An antibody Fv against a MarR family regulator

The target is a DNA-binding transcriptional regulator of the MarR family, from Nocardiopsaceae, and the sequence may be only one domain of it.

Target: MSNDEDEVARLLVRLINISNRLGRYAAHATGERTSPATWRALSVLQEKGPLRLGVLAENCRVRQPTMTAIVESLLSSGYVLRRPDPDDRRAQLHELTAAGEAALEDWRSRVGAALTPLFDDLTEDEHALLSDSVRLLDGRLRRGEA

Starting Fv: VH: EVQLVQSGAEVKKPGASVKVSCKASGYDFTDYNMYWVRQAPGQGLEWIGEISPKNGITNFNEKFKSRATLTVDTSTSTAYLELSSLRSEDTAVYYCARGAWMFYWGQGTLVTVSS VL: DIQMTQSPSSLSASVGDRVTITCKASQNVNTYLAWFQQKPGKAPKGLIRSDTILNSGVPSRFSGSGSGTDFTLTISSLQPEDFATYYCQQILGNLITFGQGTKVEIK

Co-folded model of the target and the binder:
Amino acid sequence: MSNDEDEVARLLVRLINISNRLGRYAAHATGERTSPATWRALSVLQEKGPLRLGVLAENCRVRQPTMTAIVESLLSSGYVLRRPDPDDRRAQLHELTAAGEAALEDWRSRVGAALTPLFDDLTEDEHALLSDSVRLLDGRLRRGEA
Amino acid sequence: EVQLVQSGAEVKKPGASVKVSCKASGYDFTDYNMYWVRQAPGQGLEWIGEISPKNGITNFNEKFKSRATLTVDTSTSTAYLELSSLRSEDTAVYYCARGAWMFYWGQGTLVTVSS
Amino acid sequence: DIQMTQSPSSLSASVGDRVTITCKASQNVNTYLAWFQQKPGKAPKGLIRSDTILNSGVPSRFSGSGSGTDFTLTISSLQPEDFATYYCQQILGNLITFGQGTKVEIK
């Protein structure tokens, strides 16, 4: 890679690491006991559901025994329901419920509230920089995932 | 600020269809599901269904499942409810609401079904 | 289906009164309960989510309490703008149901 491409690569790796640190900071600040993989499962179902267990596990990058345990917890909480796959009645699809969506909304609200004090003194330019950066990244990811 | 602006009132005959729009602004349209609720004159609130703007997947109150269609247009940040085979008992104000907690509501769309 | 039963169906009160409205679920809904206010000719307004959490911009005289099957909305000191119909809502599971409403009228 050229020197400029090498610098961009390092920047992107740092961005991933900082994003993970923000997530851990928020989890600590909120006393969050629910695993990140559980929130990721709800988010994947919101975006792509209904899904079979194996597909959900693959999207969440967890092994199937782990996803089985997560799903049983989500079923027990009322955040997910099972229904037969219309294309194969022996298979089960997992679907996000209204309570599951509410749990996601509440979790995202707690994360936002926990992180906001770190950013409560942003200038207009800094706010625009952050907003533009998020928009740029989202746009590049949508292009790659298409 | 979050706003949900709905299409204007409709008058329909029995057997017709109606399509109500709900244009969202002030937030990322794909971050929340859109919920639809109706209220017949002098009556309480009745949930119709919901749609995910990310993938278009819907969930319905079984009462409406055979007659209701929910869609979204992410390029215009607009959700749509279409209700077919209208009857006089479908006369109601139809609302859109954002998210499972329904904190934000549209202003409502009166649909009158009369012969 | 989880049925939501509100009581009373209506009440009369004066400005300054403490008002309580109850909502009973036919099944345990944990804390997945919301309260709404609706004035004539207007859309409902969300007051409280998750049983007790006040939505942004809602005055602190409103509070929610209870859990499971029995829930209460309290207005600690009724104001002229609080004369309205109030609805509870449960969102546990895939089905969303509302209470039948409680009309709060001026005495």

Numbering is sequential along each chain, not an antibody scheme. H: and L: mark the binder's heavy and light chains, and unprefixed residues are the target's. The site centres on a helix running from A98 to S109, where small alanines sit among the acidic E101, E105 and D106. Around it lie Q46 to G49, S77 to L81, and R142. All structures and changes in binding here come from computation, not experiment.

1. The first design is H:T30Y+H:K54R. H:T30 in CDR-H1 grazes R142, while H:K54 in CDR-H2 rests on E47 near the like charge of R108. With both in place, the binder is predicted to outperform the start, and becomes the working design. The tyrosine lies against R142, and the arginine spans Q46 and E47. Broader contact probably helps, though neither mutation can be credited alone.

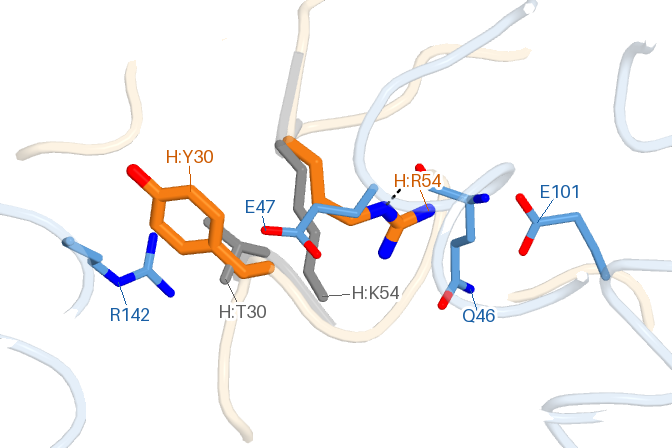
H:T30Y and H:K54R near Q46, E47 and R142, with old side chains gray, new ones orange and target residues blue. In every panel, a dashed line is a polar contact in that particular model; the text goes by what most predictions agree on, which may be fewer bonds.

2. Next is H:A100K+L:Y32F+L:I91L+L:N94W. H:A100 in CDR-H3 sits against E101 and A102, its backbone hydrogen-bonded to E105. L:Y32 bonds to Y79 and covers it and A99, L:I91 meets A98 and A99, and L:N94 brushes L81. Under these mutations, predicted affinity falls steeply. The complex cannot be modelled reliably, so the cause is uncertain, but lysine may not fit where alanine approaches the helix so closely.

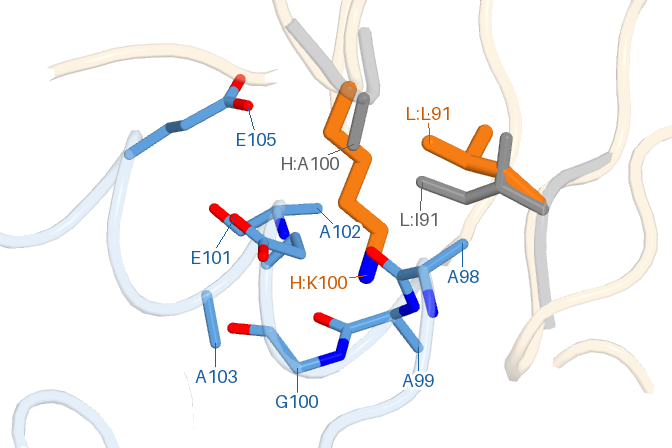
H:A100K and L:I91L overlaid on the earlier pose, beside A98 to A103 and E105.

3. In H:Y35F+H:W101E, the tyrosine lightly touches A98 and E101, while the CDR-H3 tryptophan lies over A102 and D106 and hydrogen-bonds to D106. Engineered into the working design, the pair greatly loosens predicted binding. No dependable pose emerges. Glutamate is the likelier culprit, since it would replace a large contact surface with a negative charge beside two target acids.

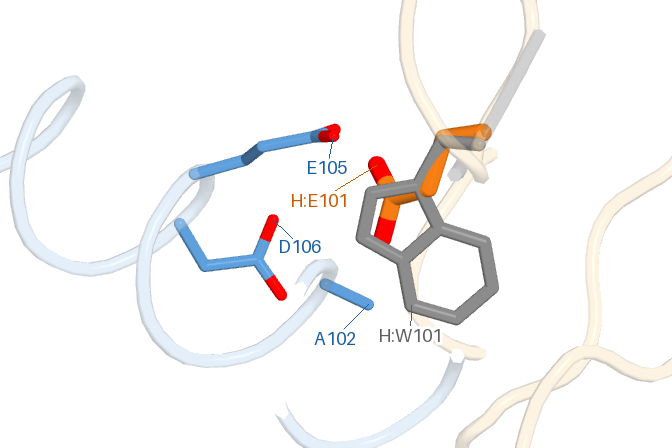
H:W101E overlaid on the earlier pose, with A102, E105 and D106.

4. H:S52A+H:G99R changes two small residues that only skim the target, at Q46 and E105 respectively. With them, the modelled binder appears to bind far less tightly, and its placement is uncertain. Arginine might seem suited to an acidic helix, but replacing glycine could crowd the interface or distort CDR-H3.

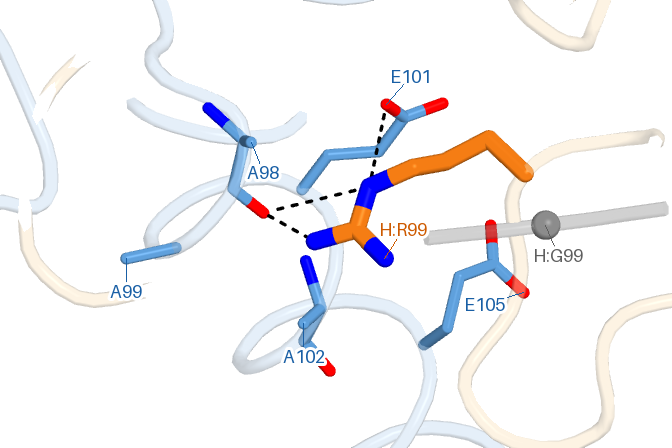
H:G99R beside A98, A99, E101, A102 and E105.

5. H:Y35F+H:R54W alters the light touch of H:Y35 on A98 and E101, and the contact of H:R54 with Q46 and E47. Of the working design and this variant, neither is predicted to be the clearly better binder, so the working design stays. Tryptophan covers the same two residues, suggesting that surface matters more than charge here. H:F35 makes no lasting contact, and its tolerance strengthens the case against H:W101E in design 3.

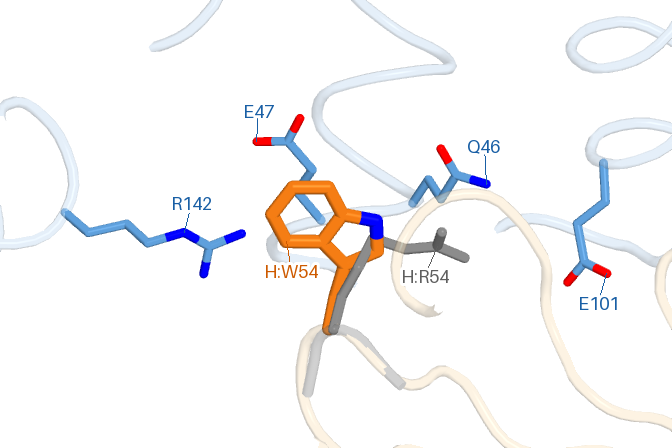
H:R54W with Q46, E47, E101 and R142.

6. Then comes H:N55R+L:Y32F+L:S50G+L:N94F. H:N55 hydrogen-bonds to the E47 backbone, L:Y32 engages Y79 and A99, and L:S50 and L:N94 graze D106 and L81 respectively. When binding is computed, the variant binds much less strongly than the working design. Without a trustworthy structure I can only suggest that arginine is too long to reproduce the asparagine's backbone bond.

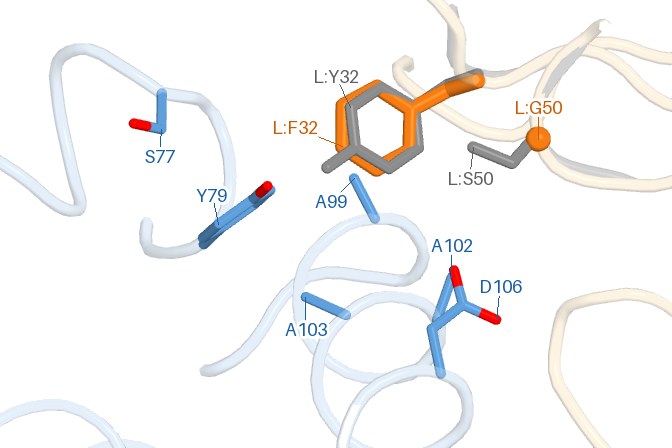
L:Y32F and L:S50G overlaid on the earlier pose, near Y79, A99, A102 and D106.

7. L:Y32F+L:D51A removes the CDR-L1 hydroxyl that bonds to Y79, along with a CDR-L2 aspartate that has no regular target contact. With these in place, the binder outperforms the working design in the prediction, and replaces it. Phenylalanine still covers Y79 and A99, so the hydroxyl seems dispensable. L:A51 makes no contact, but neighbouring L:S50 gains a hydrogen bond to D106. Shedding an acid near an acidic surface may help. L:Y32F alone is now unlikely to explain designs 2 and 6.

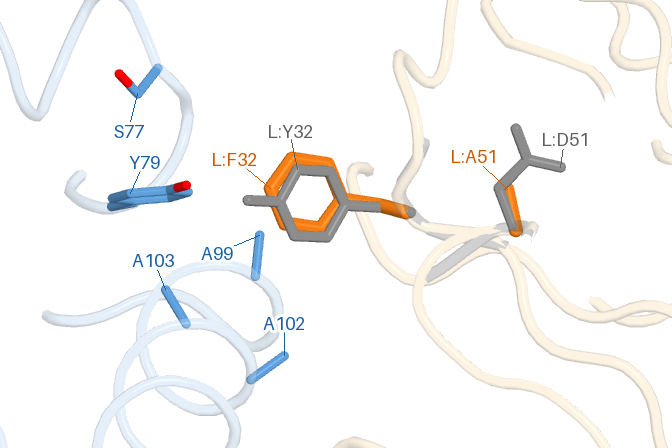
L:Y32F and L:D51A with S77, Y79, A99, A102 and A103.

8. In H:Y32F+H:M34I+H:S52N+H:I57T, H:Y32 starts against E105, H:M34 is away from the target, H:S52 skims Q46 and H:I57 rests on P50. Under this set, computed affinity moves upward, and all four mutations are carried forward. H:N52 hydrogen-bonds to the Q46 backbone, a plausible but unisolated source of the gain. H:F32 stays against E105, H:I34 remains out of contact and H:T57 just reaches G49. Elsewhere, L:L92 settles against G78 and H:R54 leaves E47.

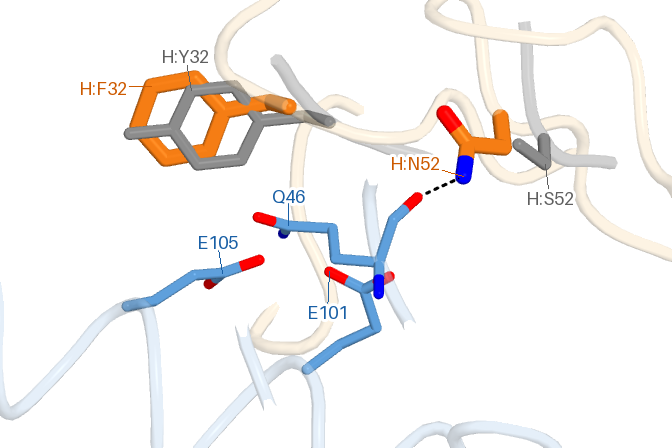
H:Y32F and H:S52N with Q46, E101 and E105.

9. Next is H:Y30F+H:Y35I+H:N55E+L:N94R. H:Y30 lies on R142, H:N55 now bonds to the backbone of both E47 and G49, and H:Y35 and L:N94 keep their marginal contacts. Introduced together, the mutations loosen predicted binding severely. H:E55 rests on K48 without the backbone bonds, probably because glutamate lacks asparagine's hydrogen-bond donor. H:F30 and H:I35 make no stable contact, L:R94 only brushes L81, and H:R54 shifts from Q46 toward the like-charged R142, so several losses may add up.

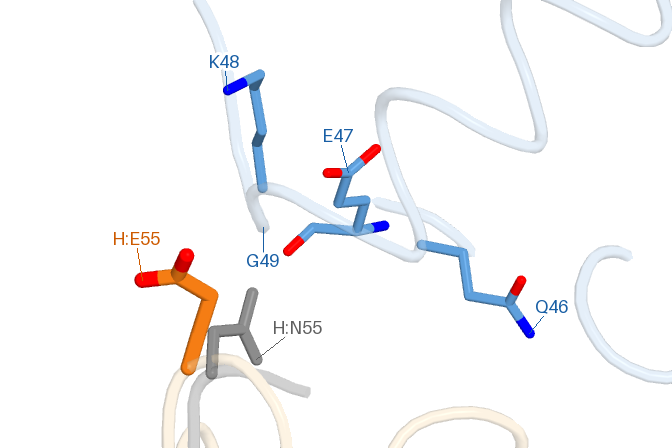
H:N55E beside Q46, E47, K48 and G49.

10. L:F32K+L:N94I replaces the ring covering Y79, A99 and A102, and the asparagine at the edge of L81. With this pair, the binder is predicted to hold the target far less tightly. No convincing complex forms, but placing a charged lysine on that largely nonpolar patch is a likely cost.

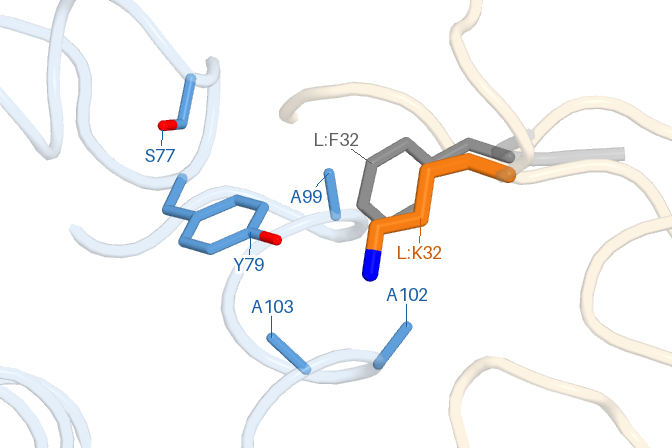
L:F32K overlaid on the earlier pose, with S77, Y79, A99, A102 and A103.

11. In H:Y30V+H:D31N+H:R54Q+L:I96K, the original residues contact R142, R108 (faintly), Q46 and A98, in that order. Of the two designs, the better predicted binder is the working design, by a wide margin. The variant's pose is unresolved. I suspect L:I96K, which would bring a charge against the methyl group of A98, though the heavy-chain mutations may contribute.

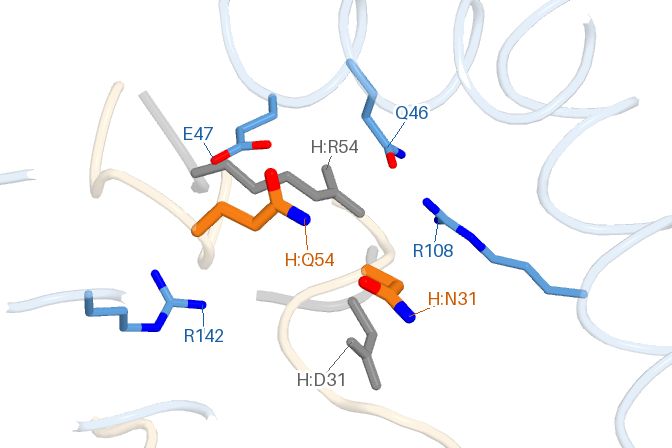
H:R54Q and H:D31N with Q46, E47, R108 and R142.

12. H:Y30T+H:F103L reverts the tyrosine on R142 and changes a CDR-H3 residue that makes no consistent contact. In the computed comparison, the variant binds about as strongly as the working design, which is retained. Threonine only grazes R142, H:L103 stays off the target, and L:L92 loses G78. The ring at H:30 therefore looks nonessential in this background.

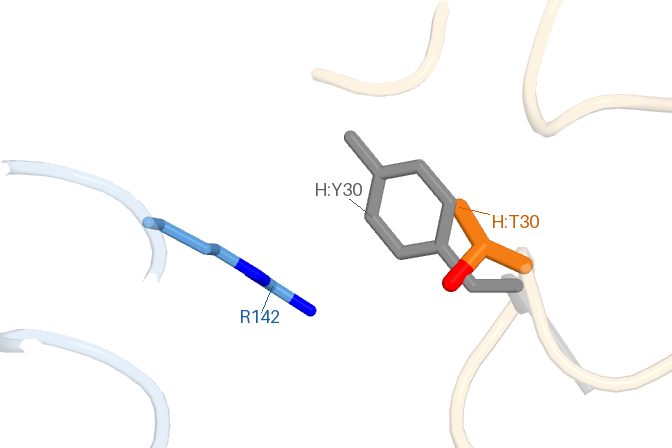
H:Y30T next to R142.

13. Then comes H:R54K+H:N55H+L:F32L+L:I91Y. H:R54 rests on Q46, H:N55 bonds to E47 and G49, and L:F32 covers its nonpolar patch. L:I91 touches A98 and shares a backbone hydrogen bond with A99. With all four mutations, the modelled binder badly underperforms the working design and has no reliable pose. Histidine may miss the asparagine's bonds, and tyrosine may be too bulky so near the helix.

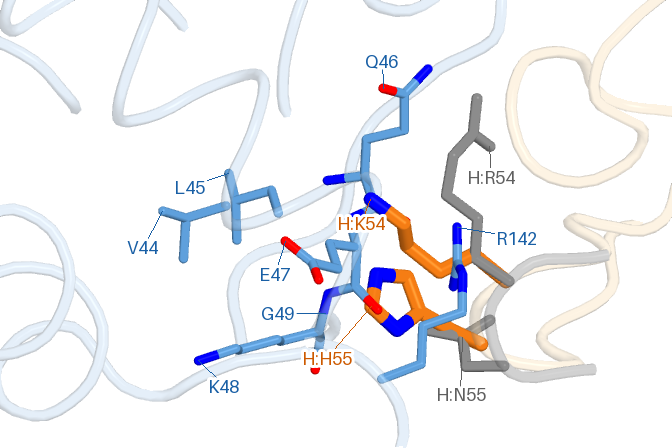
H:N55H and H:R54K overlaid on the earlier pose, near V44 to G49 and R142.

14. H:N33D+H:T58L changes an asparagine hydrogen-bonded to E101 and a threonine outside the interface. Under these mutations, predicted affinity hardly moves, and they are not kept. H:D33 sits against E101 and bonds to it through backbone, while H:L58 makes no contact. A hydrogen bond gained between H:Y35 and E101 may offset the repulsion between the two acids.

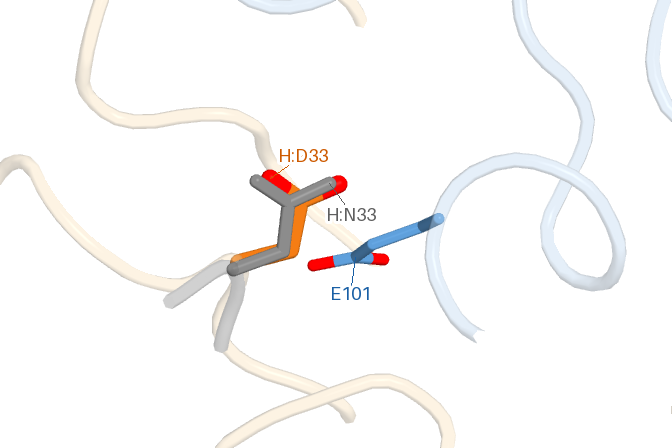
H:N33D next to E101.

15. L:F32I+L:L92Y replaces the ring over Y79, A99 and A102, and the leucine against G78. Built into the working design, the pair roughly preserves predicted binding and is not adopted. Isoleucine keeps only A99, tyrosine skims S76 to G78 and A99, and L:I91 loses A98. These thinner contacts do not readily explain the even result.

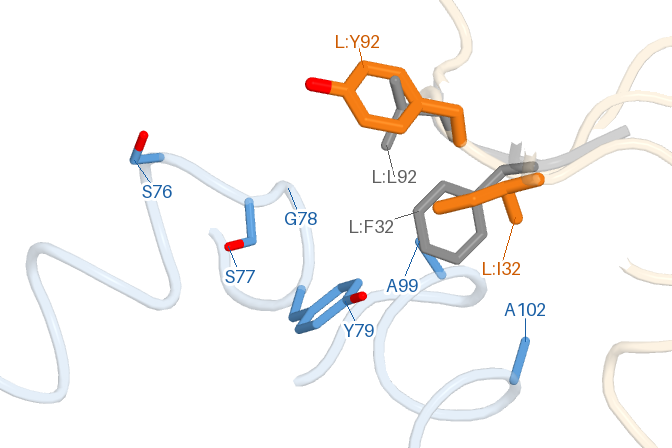
L:F32I and L:L92Y with S76 to Y79, A99 and A102.

The best overall is design 8, which has a confidently modelled interface and is predicted to bind far better than the start. It carries H:T30Y+H:Y32F+H:M34I+H:S52N+H:K54R+H:I57T+L:Y32F+L:D51A.

Final Fv: VH: EVQLVQSGAEVKKPGASVKVSCKASGYDFYDFNIYWVRQAPGQGLEWIGEINPRNGTTNFNEKFKSRATLTVDTSTSTAYLELSSLRSEDTAVYYCARGAWMFYWGQGTLVTVSS VL: DIQMTQSPSSLSASVGDRVTITCKASQNVNTFLAWFQQKPGKAPKGLIRSATILNSGVPSRFSGSGSGTDFTLTISSLQPEDFATYYCQQILGNLITFGQGTKVEIK

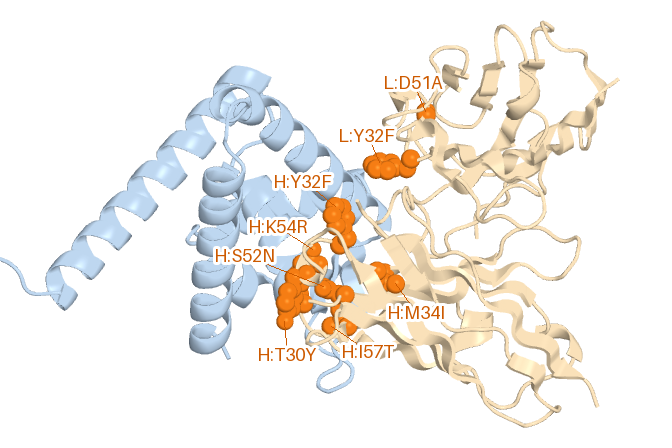
The final complex, with the target pale blue, the binder pale orange and side chains that differ from the start as orange spheres.

The predictions favor a close fit to the central helix: small H:G99 and H:A100, tryptophan at H:101 over A102 and D106, and L:R49 and L:S50 forming a salt bridge and a hydrogen bond with D106. H:N33 bonds to E101 and H:F32 rests on E105. The patch of Y79, A98 and A99 suits nonpolar side chains, with phenylalanine at L:32 and isoleucine at L:91 and L:96. The backbone from Q46 to G49 suits short amides at H:52 and H:55, while H:30 and H:54 allow more variety.

Since every mutation arrives with others, the cautions are inferences. The predictions argue against long basic residues at H:99 and H:100, an acid at H:101, lysine on the nonpolar patch, and replacing H:N55. On this acidic surface, shape and hydrogen bonding appear to count for more than added positive charge.